# Mutating a minibinder against a Marinobacter nauticus heme-binding protein

The target is a heme-binding protein from Marinobacter nauticus, possibly just one domain of it.

Target sequence: MQLVQAAVAKAEALDLKIAVSLASPSGEVVAFVKMHGALLVSVEMSEIKARSAAGLGIDAEVTEKMLDSFPLRVRDGLLRTKSVCLVRGGLPIFYKGALVGGMGVSGGTEEQDLECARESLCSVPDFSTRPI

Starting binder sequence: SSPEEAKVMVEVLKEHLKKLEAMGGDEPKVVKVVVSEKTARTAYSFFKKHQELFDDVNYIIFNKGSIDGSPPSVTLLVTRKGLERLIEKVKALA

Predicted structure:
């Protein structure tokens, strides 16, 4: 709950209209917010970003580097799912060192989406984007 | 089904309206209603199918069982009149 509200607060400060999804490690959306004015595509992208980060335990930049080492057919196969995403704006959620899910933000540029996600996870105690 | 999901959503939104009326005033307020996980899932499913109905809500939050262990809930930032309009729109689908 606090995580999605913190992301919305950052979006308001940036004058953005976003959607935010939190996904469990199983890929299920367990929390969601849509700001009025956020696009339908932002709803979908927030879910895909969250699912990818939750399932892999890594962000899109690390995911891209990992996939660059795979044969093209494996890379293409994974990217055709809605469970692997290279668009930035998704971050894994660790709570006291354990992977508990992923956050996906969509509605601004890739950098703005990441800024909202990072601000959220840095602002709530015991949450982080990395295992500790 | 969509009509049954609409009935569930109307019942949830009526609880928000009761709380919002008790607060008083005409400015947008954050209103949270704790619900069952099943109700939160049904409300989220309805929202995903009918997002266009929610133009009168500044934001809506669905929590089906949070990563932090908080109970399932539906939260709105909304005015009383905006919520009344939303309820009427959803009733039309029930």

Every structure and binding effect here is computed by a model, not measured.

## Candidate 1: F54H+G65N+I67V

Model output for F54H+G65N+I67V: weaker predicted binding than the starting design, which remains the baseline. In a binder loop, isoleucine 67 rests against the target's L22, V30 and V100, while the shorter valine meets V100 and F127. H54 picks up the target's K34 and N65 makes a backbone hydrogen bond with its V30, but the binder's F47 loses its packing and I60 its backbone bond. Those losses may outweigh the gains.

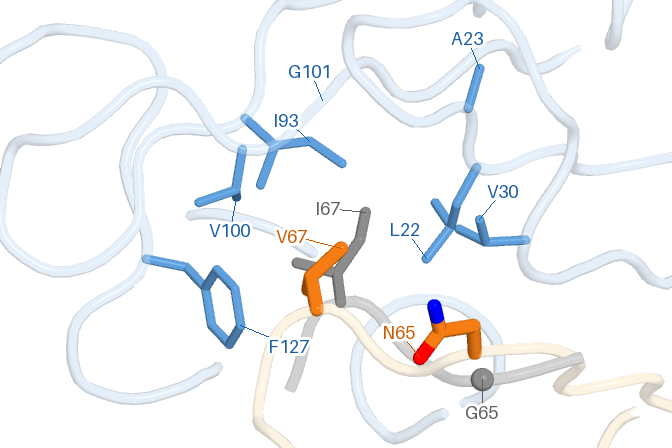
I67V and G65N near the target's L22, V30 and V100, with old side chains gray, new ones orange and target residues blue. These views use one predicted model apiece and draw its polar contacts as dashes; the text goes by what most predictions agree on, which may be fewer bonds.

## Candidate 2: R41H+I67V

Here's my read on R41H+I67V: probably a loss in predicted affinity, so the baseline stays. R41, on the binder's second helix, forms a salt bridge with the target's E28. Histidine, shorter and mostly uncharged, makes no lasting contact, though the binder's K64 now pairs with E28. Valine again gives up the target's L22 and V30. Either mutation could be responsible.

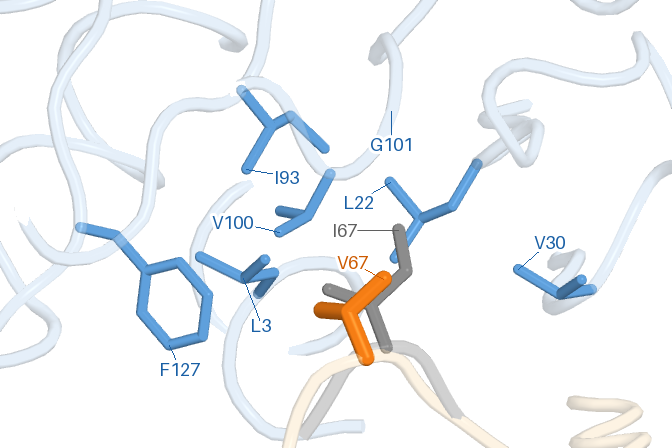
I67V beside the target's L22, V30, V100 and F127.

## Candidate 3: N58L+I67F

Honestly, the N58L+I67F mutant looks like a step backward in the model, and it is dropped. Binder position 58, on the second strand, keeps its backbone hydrogen bond to the target's H36. F67 trades the target's V30 for I93, G101 and F127, while the binder's Y59 and I61 lose the target's V33 and V4, respectively. The larger ring may fit at the strand's expense.

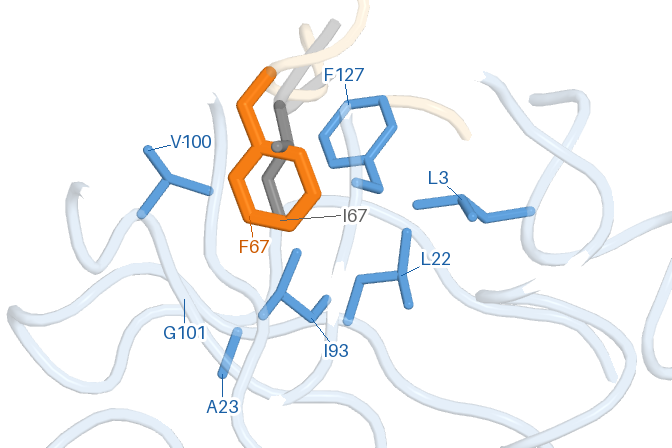
I67F among the target's L22, I93, V100, G101 and F127.

## Candidate 4: D55N+T75W

The model's output for D55N+T75W is impaired binding, leaving the baseline in place. Binder loop residue 55 leans on the target's H36 with or without its negative charge. On the binder's third strand, W75 reaches the target's M1, where threonine had no regular partner. The contacts don't explain this decline.

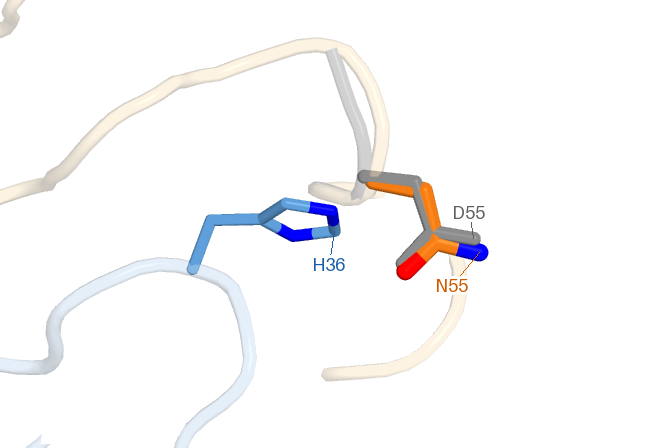
D55N next to the target's H36.

## Candidate 5: M9Q+S66K+P72Y

My read on M9Q+S66K+P72Y: probably a gain in predicted affinity, and this becomes the baseline. Neither Q9, on the binder's first helix, nor its loop residues K66 and Y72 consistently touch the target; the old S66 only grazed the target's M1.

The changes appear elsewhere. The binder's Y44 gains the target's V29, and its Q51 and F54 engage the target's K34, while its F47 and D55 lose their packing. The benefit may be indirect, and no single mutation can claim it.

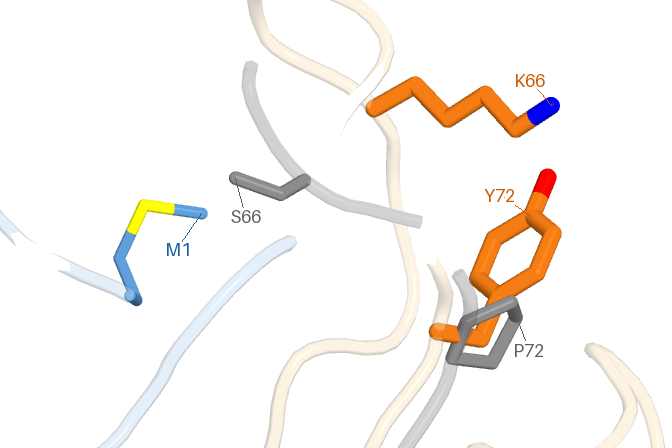
S66K and P72Y, shown with the target's M1.

## Candidate 6: Y59F+L77G

Honestly, Y59F+L77G looks like a big step backward in the prediction, so candidate 5 stays the baseline. Y59, on the binder's second strand, lies against the target's V8, V33 and M35. Phenylalanine lacks just the hydroxyl, yet keeps only M35. The binder's L77 hardly reached the target, but a flexible glycine there could destabilize the third strand. Both are plausible causes.

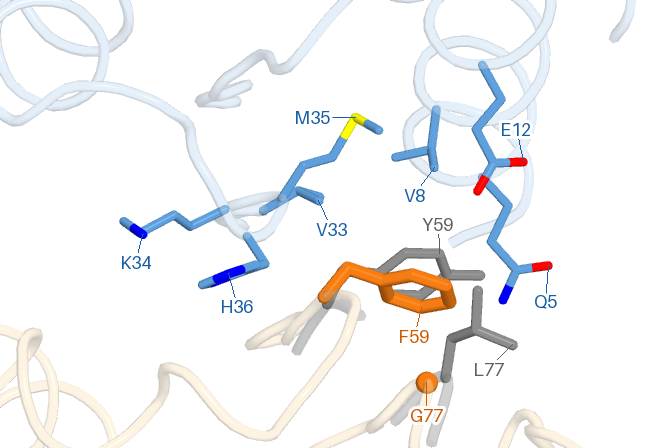
Y59F and L77G facing the target's V8, E12, V33 and M35.

## Candidate 7: Y59H+F62D+I67L

Model output for Y59H+F62D+I67L: severely impaired predicted binding, and the baseline holds. The model cannot place this binder reliably, so only the old contacts can guide us. All three binder residues sat against hydrophobic target side chains, with F62 meeting the target's F32 through both its ring and its backbone. A charged aspartate seems poorly suited to that spot, though it isn't tested alone.

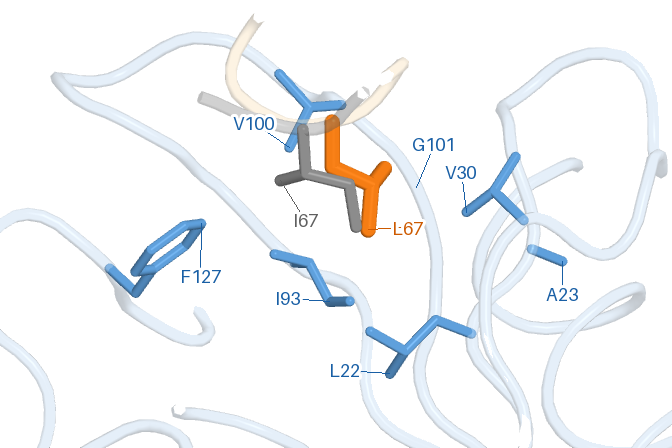
I67L with the target's L22, V30, I93 and V100.

## Candidate 8: R41L+L77V

Here's my read on R41L+L77V: probably a large loss in modelled affinity, so neither mutation is kept. Leucine cannot replace R41's salt bridge to the target's E28, and the binder's K64 loses its bridge there too. V77 stays clear of the target, and the binder's I67 slips off the target's V100. As with R41H, removing the arginine is a reasonable suspect.

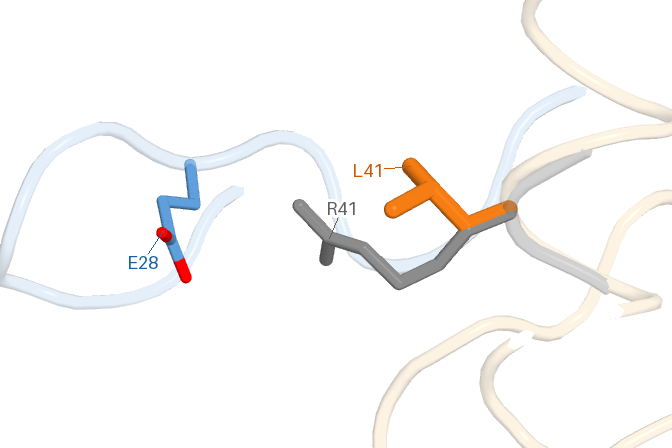
R41L opposite the target's E28.

## Candidate 9: N63P+K64I

Honestly, the N63P+K64I mutant is predicted to be much worse, and it is set aside. K64, just past the binder's second strand, has a salt bridge to the target's E28 and hydrogen bonds to the backbone of its V29 and V30. Isoleucine merely rests against E28 and V30. Position 63 only skims the target either way, but proline could distort the strand's end, and the binder's Y59 loses the target's V8. The cause remains open.

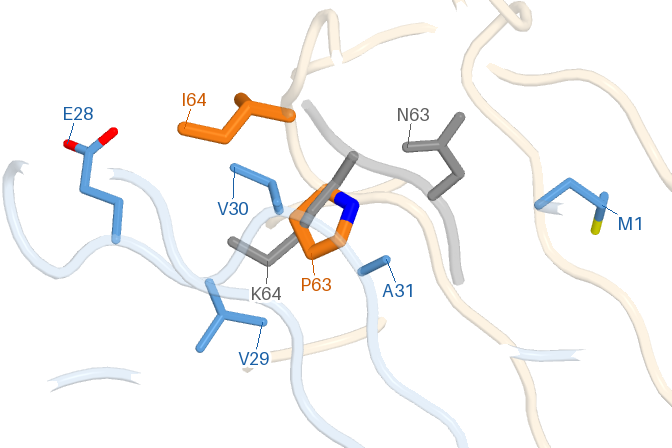
K64I and N63P alongside the target's E28, V29, V30 and A31.

## Candidate 10: K64N+S70T

The model's output for K64N+S70T is sharply impaired binding, and the baseline is unchanged. N64 keeps the hydrogen bonds to the target's V29 and V30 but not the salt bridge, while loop residue 70 still just brushes the target's M1. The binder's G65 loses its backbone bond to V30, and its E37 sits close to the target's like-charged E28. That loosening and repulsion may contribute.

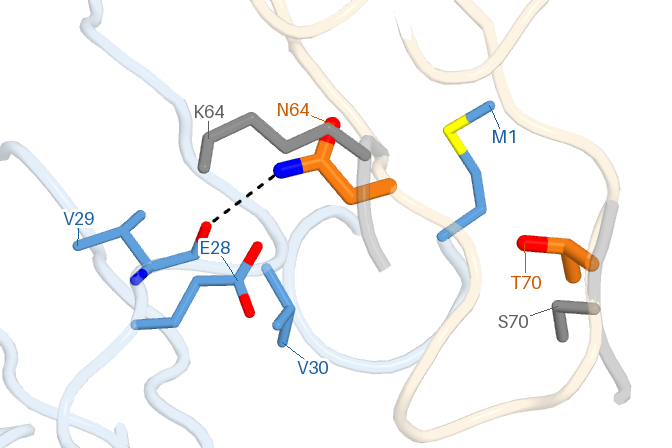
K64N and S70T with the target's M1, E28, V29 and V30.

## Candidate 11: F54Q+I60Y

My read on F54Q+I60Y: probably a steep drop in predicted affinity, so we stay with candidate 5. No dependable bound arrangement emerges. In the baseline, the binder's F54 covers the target's K34, while I60, in the middle of the binder's second strand, makes only light contact. Losing a hydrophobic ring at one site and crowding the other could each disturb the fit.

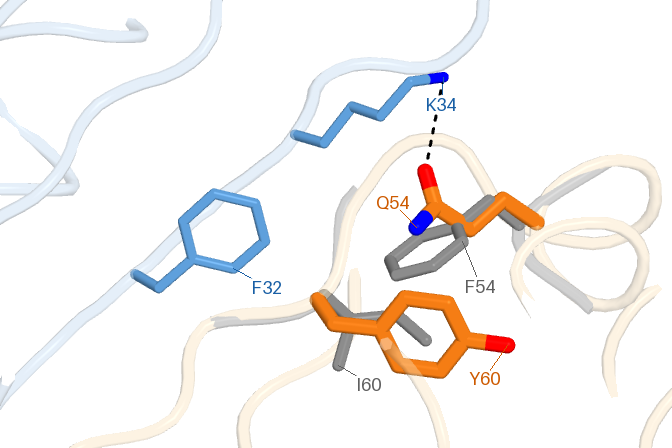
F54Q and I60Y near the target's F32 and K34.

## Candidate 12: H50N+K64P

Honestly, H50N+K64P looks like an improvement in the model, and it takes over as the baseline. Position 50, on the binder's second helix, has no persistent target contact before or after. P64 gives up lysine's salt bridge and hydrogen bonds and simply sits against the target's V30. Meanwhile, the binder's R41 gains a hydrogen bond to the target's V29 backbone, and its F47 returns to the target's F32 and K34 as its Q51 and F54 let go of K34.

Proline may hold the loop in a useful shape, though H50N could contribute. Evidently K64's salt bridge is dispensable, so its loss alone is a poor explanation for candidates 9 and 10.

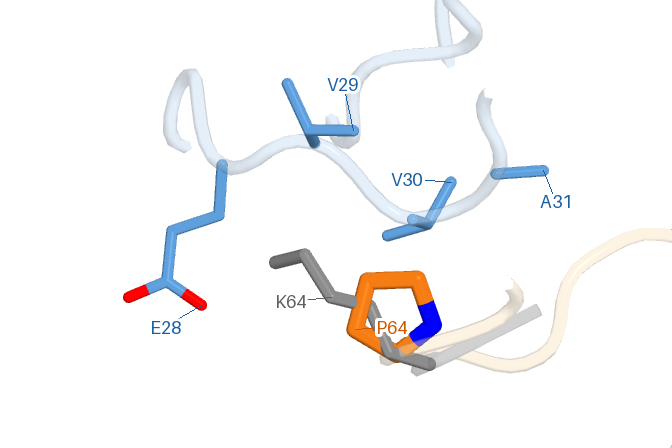
K64P beside the target's E28, V29 and V30.

## Candidate 13: K32P+L93K

Model output for K32P+L93K: improved predicted binding, making this the new baseline. K32, on the binder's first strand, only grazed the target's Q2, and proline makes no sustained contact. Position 93, on the third helix, stays off the interface. The binder's R41 now also lies against the target's E28, but the contacts otherwise say little about the gain.

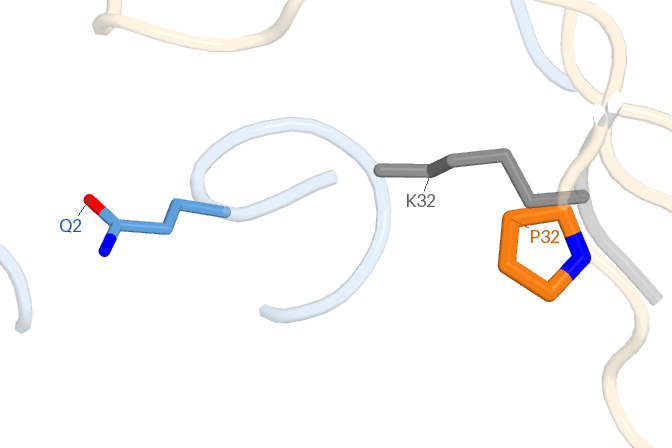
K32P, shown with the target's Q2.

## Candidate 14: F47V+I67W

Here's my read on F47V+I67W: probably a major loss in predicted affinity, and both mutations are discarded. The model finds no convincing way to seat the binder. Its helix residue F47 had spanned the target's F32 and K34, and its I67 had nestled among the target's V30, I93 and V100. Valine may be too small for the first job and tryptophan too bulky for the second.

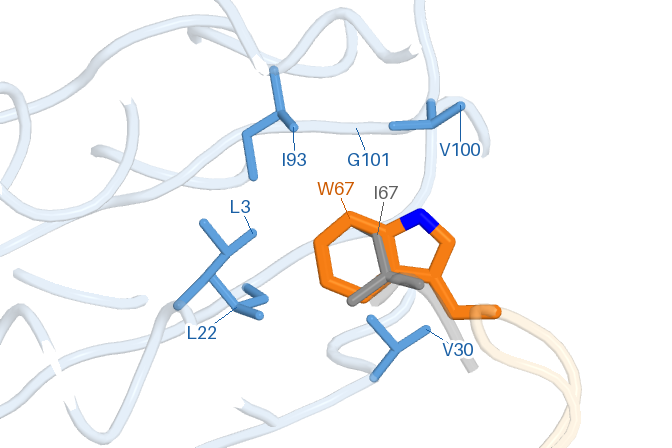
I67W with the target's V30, I93 and V100.

## Candidate 15: D55M+I60L+F62Y

Honestly, the D55M+I60L+F62Y mutant looks like a long step backward in the prediction, so candidate 13 stands. M55 swaps packing against the target's H36 for a hydrogen bond from its own backbone. L60 and Y62 keep their backbone bonds to the target's K34 and F32, but Y62 loses the side-chain contact with F32. The binder's I61 and D68 also lose contacts with the target's N-terminal helix. Strand pairing alone, it seems, is not enough.

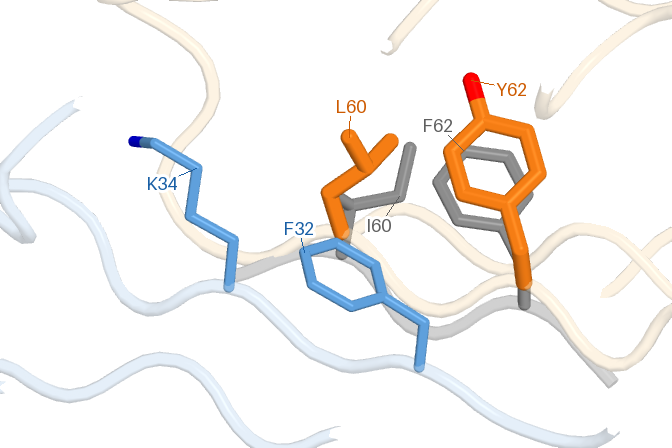
I60L and F62Y across from the target's F32 and K34.

## Candidate 16: Y59Q+P64L+G65M

The model's output for Y59Q+P64L+G65M is heavily impaired binding, and the baseline stays put. Like phenylalanine before it, Q59 keeps the target's M35 but loses V8 and V33. The backbone bond to the target's V30 moves from binder position 65 to L64, and both new loop side chains touch V30. The binder's R41 also loses its salt bridge to the target's E28. The added loop packing apparently cannot cover these losses.

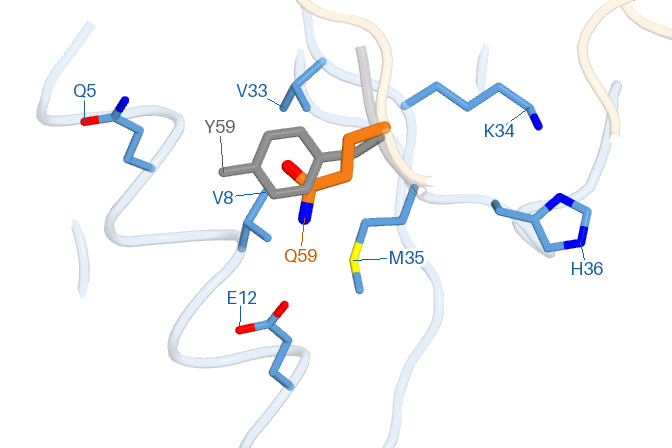
Y59Q facing the target's V8, V33 and M35.

## Candidate 17: R41E+F47W+Y59L

My read on R41E+F47W+Y59L: probably a deep loss in computed affinity, so none of it carries forward. The binder's placement is too uncertain to read new contacts. Glutamate puts a negative charge where arginine paired with the target's E28, tryptophan enlarges the ring that met its F32 and K34, and leaf-flat tyrosine gives way to branched leucine beside its V8, V33 and M35. Any of these could hurt.

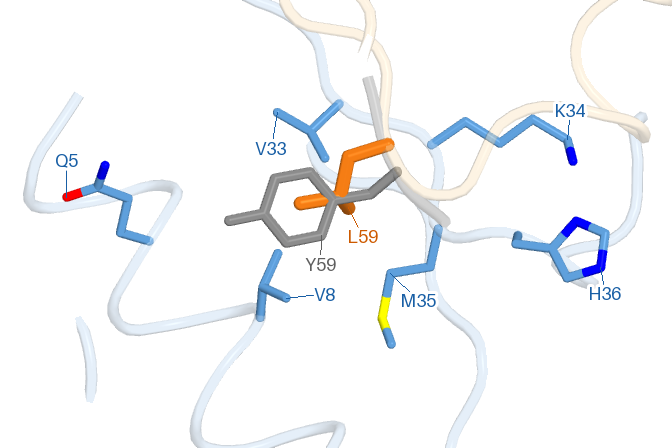
Y59L near the target's V8, V33 and M35.

## Candidate 18: I61F+I67H

Honestly, I61F+I67H looks far worse in the model, and the baseline is retained. The binder's strand residue I61 fits against the target's V4, Q5 and V33, while phenylalanine keeps V4 and shifts to F32. H67 holds the target's V30 but trades I93 and V100 for the polar S24, and the binder's G65 loses its backbone bond. Both sites may prefer isoleucine's compact, nonpolar shape.

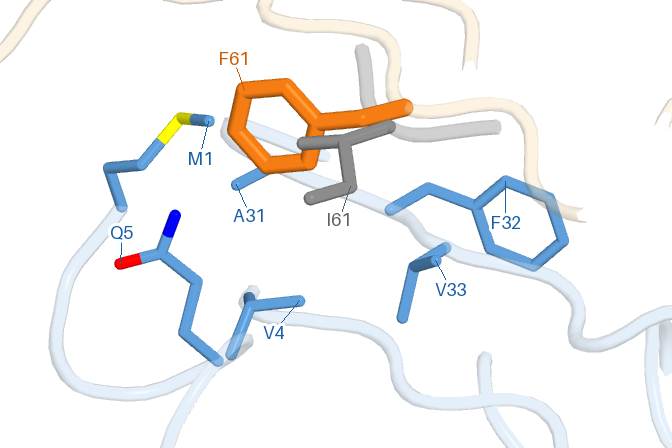
I61F among the target's V4, Q5, F32 and V33.

## What this target wants

The best design is candidate 13, which carries M9Q+K32P+H50N+K64P+S66K+P72Y+L93K. It is predicted to bind far better than the start, with a confidently modelled interface.

Final binder sequence: SSPEEAKVQVEVLKEHLKKLEAMGGDEPKVVPVVVSEKTARTAYSFFKKNQELFDDVNYIIFNPGKIDGSPYSVTLLVTRKGLERLIEKVKAKA

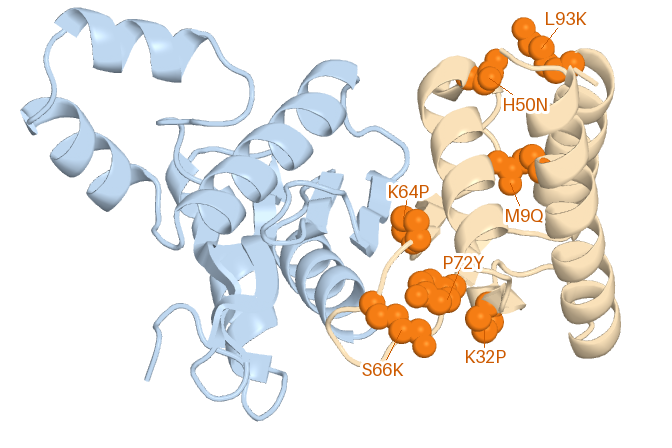
The final complex, with the target pale blue, the binder pale orange and side chains that differ from the start as orange spheres.

The predictions favor a binder strand paired along the target's edge. Binder residues N58, I60, F62 and G65 make backbone hydrogen bonds to the target's H36, K34, F32 and V30, respectively. Around that pairing, the model favors tyrosine at 59 for the target's V8, V33 and M35, isoleucine at 61 for its V4, Q5 and V33, and phenylalanine at 62 for its F32. In the next loop, proline is favored at 64 against the target's V30 and isoleucine at 67 against V30, I93 and V100, while the binder's D68 meets the target's Q2, L3 and F127.

On the binder's second helix, the predictions favor positive charges at R41 and K48, facing the target's E28 and E47, and aromatic rings at Y44 and F47 around the target's F32.

They argue against removing R41's charge, replacing Y59 or swapping I67 for something smaller, bulkier or polar. Every candidate that does so is predicted to bind worse, although each carries other mutations too. Of the mutations kept, only K64P has a steady target contact, which suggests preserving the main contact residues and tuning the scaffold around them.